# Substitutions in an antibody Fv against Q0ATU2

The target was the protein with UniProt accession Q0ATU2.

Target sequence: MLDKKARIRTSREYRNVFEKGKRLSGRFLIIYYVENALDNNRFGFITNKKIGMAVIRNRIKRQLRAIVREYQGQVKNKHDIVLVARAGIGKSSFEGMEKDYIAIMKKAGLFARNANKID

Starting Fv, numbered sequentially along each chain: VH: EVQLVESGGGLVQPGGSLRLSCAASGFTVSDNYMNWVRQAPGKGLEWVSIIYRRGSTDYASWAKGRFTISRDNSKNTLYLQMNSLRAEDTAVYYCAREYGNWEYYFDYWGQGTLVTVSS VL: AYDMTQSPSTLSASVGDRVTITCQASQSIDSWLAWYQQKPGKAPKLLIHKASSLESGVPSRFKGSGSGTEFTLTISSLQPDDFATYYCQQYDSYSGEAYTFGGGTKVEIK

Here is the predicted structure of the unmutated complex.
């Protein structure tokens, strides 16, 4: 969790993804994504209070960051991607969240051509 | 050649327990997402549970707390422990292999094992 | 009732007939739908994934079509081997339970 360049950090950066990006819903996640002008990808994570108490929300954020870190090398560059946790995500196992992330990212066409490892 | 063979079904009284087995050959169970799906007599198909490659599990809401999916990788065998059985649990139980590791549909099924819950 | 409604529940047809089976999702599932064939006493067999992609070894008389909420499975010329029950299954991680099946359509000999 040390890639400062790979993080969406400001309200303006988040707003740009929500306003100009595409939206795709999964079972446990919603992603918003848009091309950026950088050489790299940036990721943002949103868990709202309806998901649960702070302990639960923090666990989910850590799990989603771990998932994104695992697969980040397979994501097409130059995208800002915001992951929004859906209310039911707390009932999912870690690997259930991981499966949902992979499914959404494939549907969005955000994995590179050489990402055959996932299949 | 891929094969899945379920066993352990039989007649059991309400409130009783059974453990189903699914012996796999032609592939490695722990490299795949493995599932249980059931079919009540004369009825349709109903998903029960999944075990992921790294051992996490998820359940249909009605099964959670009563059924436990597990595996023994040394025997290449999937299990379903069913407790507190009810008449509505009467069904043929299939194990099924999920196509790829991010898809939600099944490419190989066993022939099933019948569980009858009756006084 | 689940997210998936299949119709008809039963249909009678003769060899050579064109048969159409319908599956309706309660909300859009894009093209994330599979079709299975199940013969009496046998396990389901995957026919089609992604609404229209025919699995290897499945005869070309089987065709899947549709997107969003309405899907069809068509058998262009029914053969004796095709008398079976057919199930649709949504696999869009968006909707309800991840693995929701339709109620099935039994294709019987007339």
């Amino acid at each position: 969790m040390l890639d400062k360049k790979a993080r969406i950090r400001t309200s303006r950066e988040y707003r740009n993804v929500f306003e100009k990006g595409k939206r795709l819903s999964g079972r446990f996640l919603i992603i918003y994504y848009v091309e950026n002008a950088l050489d790299n990808n940036r990721f943002g994570f949103i868990t709202n209070k309806k998901i649960g108490m702070a302990v639960i929300r923090n666990r989910i954020k850590r799990q989603l960051r771990a998932i994104v870190r695992e697969y980040q090398g397979q994501v097409k560059n130059k995208h800002d991607i915001v992951l929004v946790a859906r209310a039911g995500i707390g009932k999912s196992s870690f690997e259930g969240m991981e499966k949902d992330y992979i499914a959404i990212m494939k549907k969005a066409g955000l994995f590179a051509r050489n990402a055959n490892k996932i299949d | 050649e891929v094969q899945l063979v379920e066993s352990g079904g039989g007649l059991v009284q309400p409130g009783g327990s059974l453990r189903l087995s699914c012996a796999a050959s032609g592939f490695t169970v722990s490299d795949n997402y493995m599932n249980w799906v059931r079919q009540a007599p004369g009825k349709g198909l109903e998903w029960v549970s999944i075990i992921y490659r790294r051992g996490s599990t998820d359940y249909a809401s009605w099964a959670k707390g009563r059924f436990t999916i597990s595996r023994d990788n040394s025997k290449n065998t999937l299990y379903l422990q069913m407790n507190s059985l009810r008449a509505e649990d009467t069904a043929v139980y299939y194990c099924a292999r999920e196509y790829g590791n991010w898809e939600y549909y099944f490419d190989y099924w066993g022939q099933g094992t019948l569980v009858t819950v009756s006084s | 009732a689940y997210d998936m409604t299949q119709s008809p529940s039963t249909l009678s047809a003769s060899v050579g007939d064109r048969v159409t089976i319908t599956c309706q999702a309660s909300q859009s599932i894009d093209s994330w739908l599979a079709w299975y064939q199940q013969k009496p006493g046998k396990a389901p067999k995957l026919l089609i994934h992604k609404a229209s992609s025919l699995e290897s070894g499945v005869p070309s008389r089987f065709k899947g079509s549709g997107s969003g909420t309405e899907f069809t499975l068509t058998i262009s010329s029914l053969q004796p081997d095709d008398f079976a029950t057919y199930y649709c299954q949504q696999y869009d991680s968006y909707s309800g339970e991840a693995y929701t099946f339709g109620g099935g359509t039994k294709v019987e000999i007339k």

None of these binders was made or assayed, and every structure and binding effect is a prediction.

## 1. VH 50 and 101

The first mutant changed VH I to V at position 50 and N to S at position 101. Both old residues only grazed target K99. Computed binding stayed about level, and the starting Fv remained the parent. V50 made no steady contact, while S101 hydrogen-bonded to the backbone of target I118, apparently an even trade.

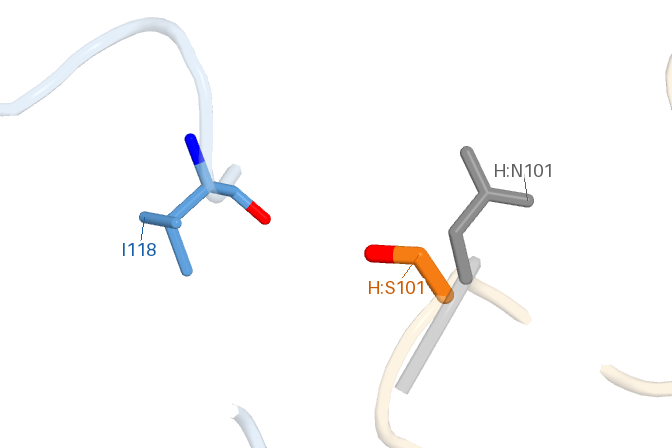
VH N to S at position 101 is shown with target I118, the old side chain gray, the new one orange and the target blue. These views use one predicted model apiece and draw its polar contacts as dashes; some don't hold up in repeat predictions, and the text doesn't count them.

## 2. VH 61 and VL 93

S to D at VH position 61 accompanied S to D at VL position 93. Framework S61 had no steady contact, but S93 lay against target G26 and R27 and shared a backbone hydrogen bond with R27. The pair was predicted to impair binding and was dropped. No reliable pose emerged to explain why.

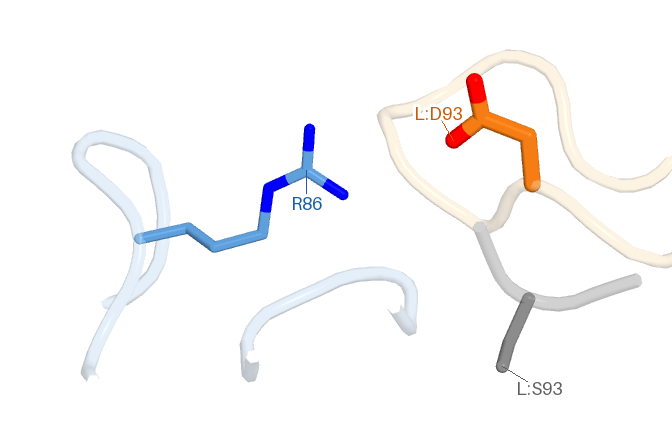
VL S to D at position 93 is shown with target R86, the parent overlaid on the new pose.

## 3. VL 50 and 93

In VL, K to D at position 50 joined S to D at position 93. K50 had no steady partner, whereas S93 touched target G26 and R27. Computed binding went down, and the parent stayed. The pose was again uncertain. The substitution shared with mutant 2 hinted that D93 suited this parent poorly, though it was never tried alone.

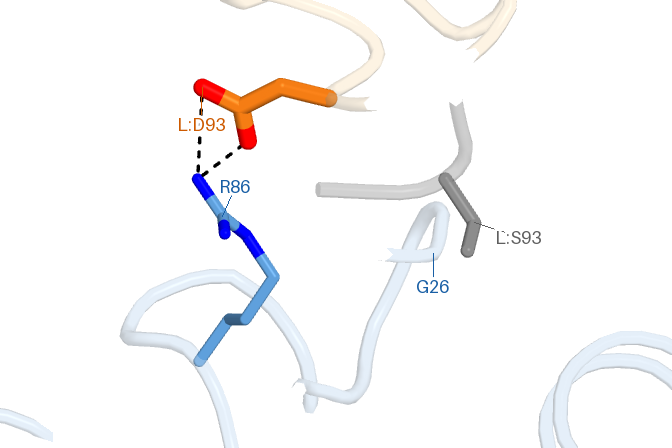
VL S to D at position 93 is overlaid near target G26 and R86.

## 4. VH 33 and 101

This mutant carried VH Y to D at position 33 and N to S at position 101. Y33 rested against target K99, which N101 brushed. The prediction was that affinity probably fell, so neither was kept. No dependable pose was found, but a short aspartate may be a poor replacement for a ring lying along a lysine, despite its complementary charge.

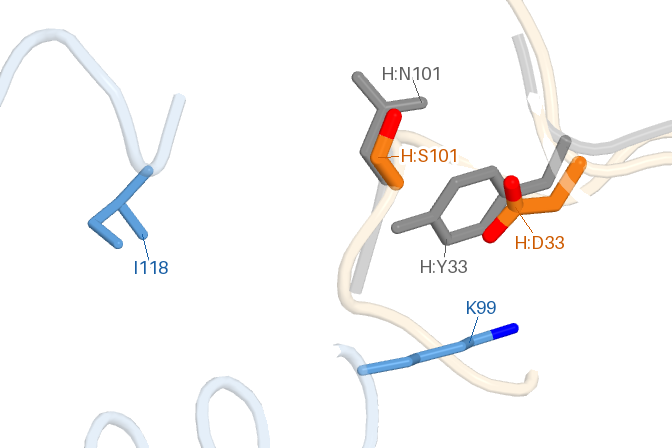
VH Y to D at position 33 and N to S at position 101 are shown with target K99 and I118.

## 5. VH 101 and VL 50

N to E at VH position 101 was paired with K to D at VL position 50. N101 had grazed target K99, and K50 lacked a steady contact. Computed binding went up, and this mutant became the parent.

D50 formed a salt bridge with target K107, which lost its bridge to VL D92, while E101 lightly touched target K106 and N116. VL W32 replaced VH W102 against target A103, and VH Y104 reached target R27. Added negative charge plausibly suited this lysine-bearing helix, although neither substitution could be credited alone.

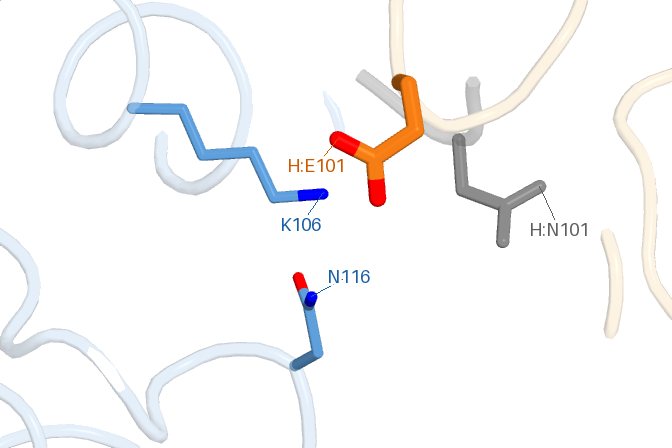
VH N to E at position 101 is overlaid near target K106 and N116.

## 6. VH 31 and 101, VL 50

The substitutions were VH D to N at position 31 and E to S at position 101, with VL D to K at position 50. D31 had no steady contact, E101 skimmed target K106 and N116, and D50 bridged to target K107. They were expected to reduce affinity sharply and were discarded. N31 and K50 found no partner, and S101 only brushed target K99, I118 and D119. Losing the bridge and returning a positive charge near K107 probably contributed.

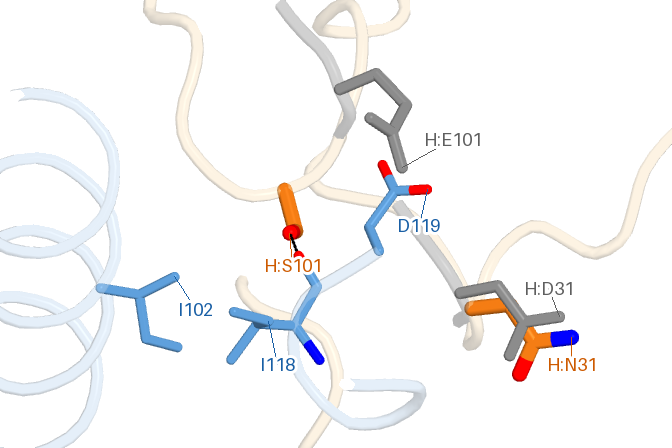
VH E to S at position 101 and D to N at position 31 are overlaid with target I102, I118 and D119.

## 7. VH 101 and VL 50

E to G at VH position 101 and D to K at VL position 50 replaced the acids facing target K106 and K107. Computed binding went down steeply, leaving the parent in place. G101 scarcely reached target K99, the K107 bridge vanished, and VH Y104 and VL W32 came off target A103. Since VH D31 was intact here, a large loss evidently did not require changing it.

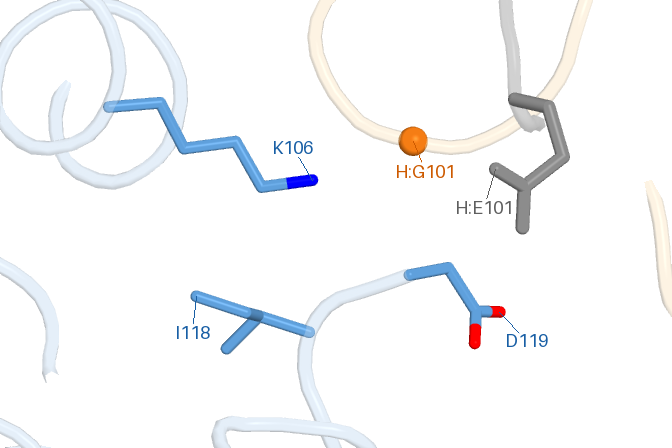
VH E to G at position 101 is overlaid near target K106, I118 and D119.

## 8. VH 101, VL 50 and 96

VH E to S at position 101 came with VL D to K at position 50 and G to D at position 96. The old acids faced target K106 and K107, and G96 grazed target R27 and K91. The mutant was predicted to impair binding and was set aside. S101 and D96 made backbone hydrogen bonds to target D119 and R27, respectively. These seemingly could not offset losing the K107 bridge and the packing of VL W32 against target A103 and I104.

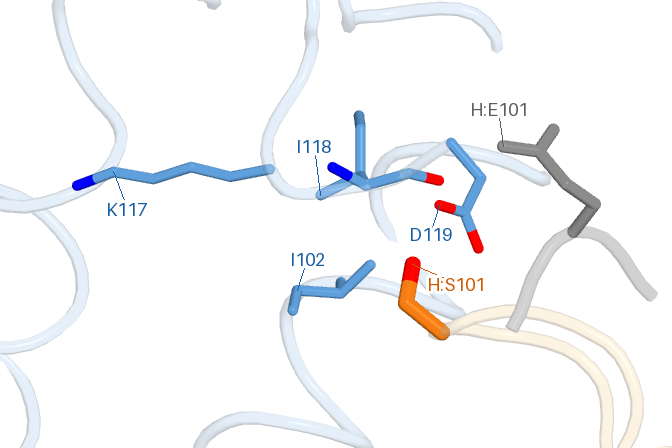
VH E to S at position 101 is overlaid near target I102, K117, I118 and D119.

## 9. VH 101 and VL 50

Here E to S at VH position 101 joined D to A at VL position 50, again replacing the residues beside target K106 and K107. Predicted affinity fell greatly, and the parent was retained. The pose was too uncertain to read. Because alanine is neutral, the result suggested that the missing acids mattered, beyond any repulsion from a lysine.

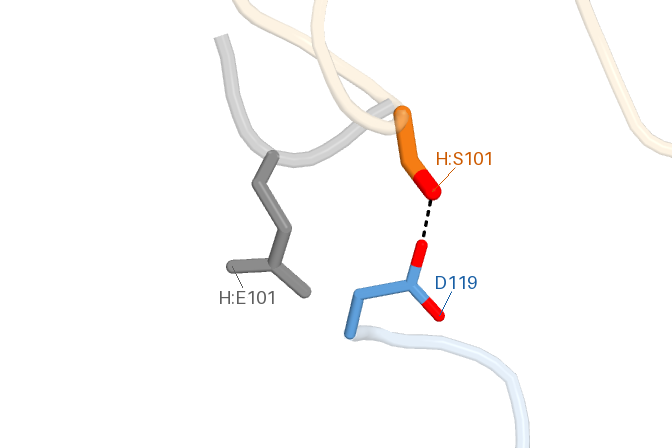
VH E to S at position 101 is overlaid near target D119.

## 10. VH 58 and 61, VL 50 and 91

VH received D to E at position 58 and S to D at position 61, and VL received D to E at position 50 and Y to W at position 91. D58 lightly touched target K91 and S93, S61 had no steady contact, and D50 paired with target K107. Y91 lay against target G26 and R27 and hydrogen-bonded to the backbone of target S25 and G26. The set was expected to enhance affinity and became the parent.

E58 formed a salt bridge with target R27 and hydrogen bonds with target S92 and S93, plausibly through its longer reach. W91 kept the packing without the tyrosine's hydrogen bonds, E50 kept the K107 bridge, and D61 stayed unengaged. Their individual contributions were not separated.

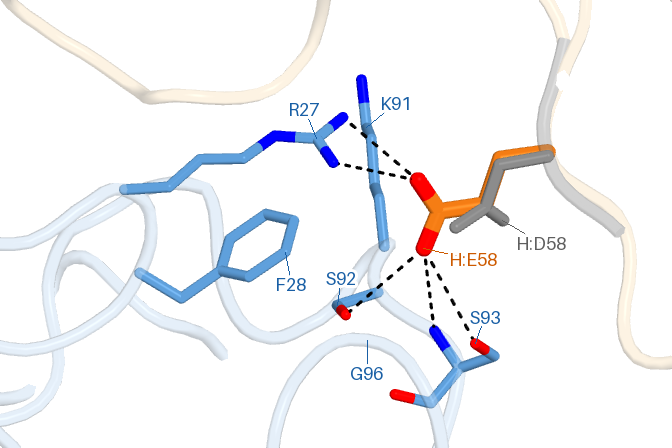
VH D to E at position 58 is shown with target R27, F28, K91, S92, S93 and G96.

## 11. VH 99 and 100, VL 50 and 93

This mutant combined VH Y to G at position 99 and G to T at position 100 with VL E to D at position 50 and S to D at position 93. Neither VH residue had a steady contact, E50 bridged to target K107, and S93 made a backbone hydrogen bond to target R86. The combination was predicted to improve binding, and all four were carried forward.

T100 gained a backbone hydrogen bond to target K106, D50 held the bridge, D93 grazed target R27, and G99 had no partner. VL D92 gained a backbone hydrogen bond to R27, but VH R54 lost its bridge to target E95, and VH E58 lost hydrogen bonds. These mixed changes did not clearly explain the gain. D93, present in mutants 2 and 3, was apparently tolerable in this setting.

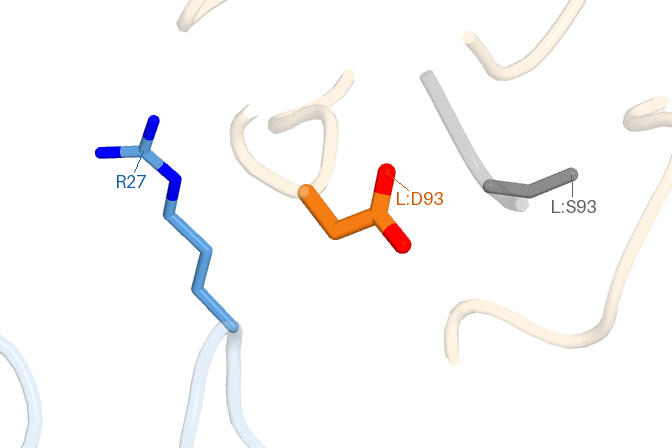
VL S to D at position 93 is overlaid near target R27.

## 12. VH 100 and 105

In VH, T to G at position 100 accompanied Y to G at position 105. T100 had its backbone bond to target K106, while Y105 had no steady target contact. Computed binding went down, so the parent stood. Neither glycine engaged the target, and neighbouring VH Y104 lost its contacts with target R27, K99 and D100. Y105 may have braced the loop that presented Y104.

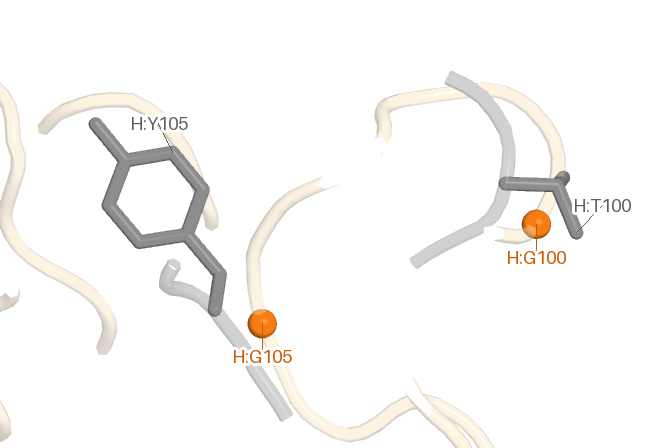
VH T to G at position 100 and Y to G at position 105 are shown with no target residue close enough to draw.

## 13. VH 100 and VL 95

T to G at VH position 100 was paired with S to T at VL position 95. T100 bonded to target K106, and S95 had no steady partner. Expected affinity hardly moved, and the parent was kept. Neither new residue held a target contact, although VH R54 gained a bridge to target E70. This pointed to Y105 as the likelier source of the loss in mutant 12.

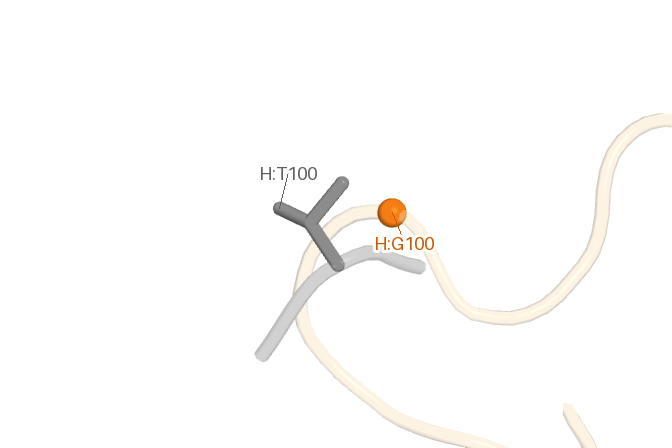
VH T to G at position 100 is shown with no target residue in range.

## 14. VH 32 and 100

VH N to Y at position 32 came with T to G at position 100. Only T100 had a steady contact, with target K106. Predicted binding was essentially unchanged, and neither was adopted. Y32 found no partner and G100 merely grazed K106, again suggesting that the threonine was dispensable.

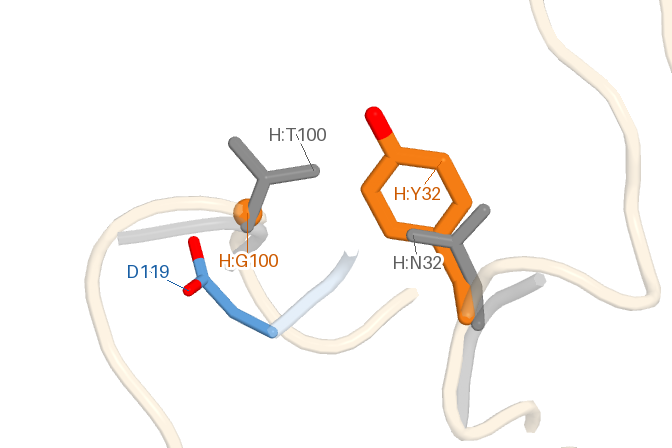
VH N to Y at position 32 and T to G at position 100 are shown with target D119.

## The resulting Fv

Mutant 11 was the best overall, with a confidently modelled interface and far better predicted binding than the start. It carried VH E58, D61, G99, T100 and E101, and VL D50, W91 and D93.

Final sequence: VH: EVQLVESGGGLVQPGGSLRLSCAASGFTVSDNYMNWVRQAPGKGLEWVSIIYRRGSTEYADWAKGRFTISRDNSKNTLYLQMNSLRAEDTAVYYCAREGTEWEYYFDYWGQGTLVTVSS VL: AYDMTQSPSTLSASVGDRVTITCQASQSIDSWLAWYQQKPGKAPKLLIHDASSLESGVPSRFKGSGSGTEFTLTISSLQPDDFATYYCQQWDDYSGEAYTFGGGTKVEIK

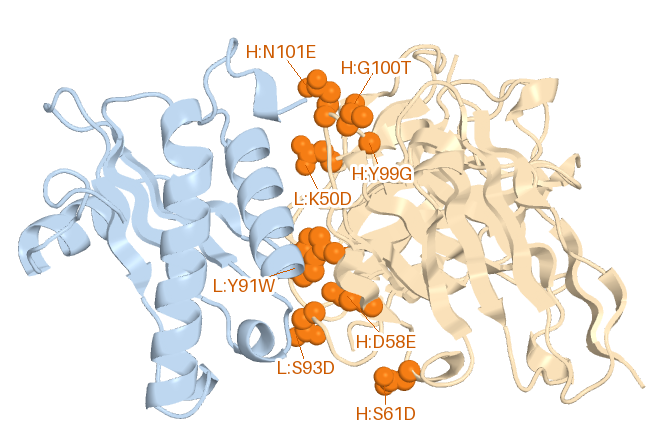
The whole complex is shown with the target pale blue, the Fv pale orange and side chains that differ from the start as orange spheres.

## What the target wanted

The predictions favored acids facing the target's basic residues: VL D50 at K107, VH E98 at K99, VH E103 at K106 and VH E58 at R27. Either aspartate or glutamate made the bridge from VL 50.

Aromatic side chains supplied the packing in the favored model. VH Y33, Y52 and Y104 surrounded target K99, VL W32 covered target A103, I104 and K107, and VL W91 lay on target G26 and R27. The target's acidic E95 and E98 called for different chemistry, with hydrogen bonds to the former from VH R54, G55 and S56, and a salt bridge to the latter from R54.

The predictions argued most strongly against removing the acids at VL 50 and VH 101 together. More tentatively, they disfavored replacing VH Y33 with aspartate, or VH Y105 with glycine, even though that tyrosine had no steady contact with the target.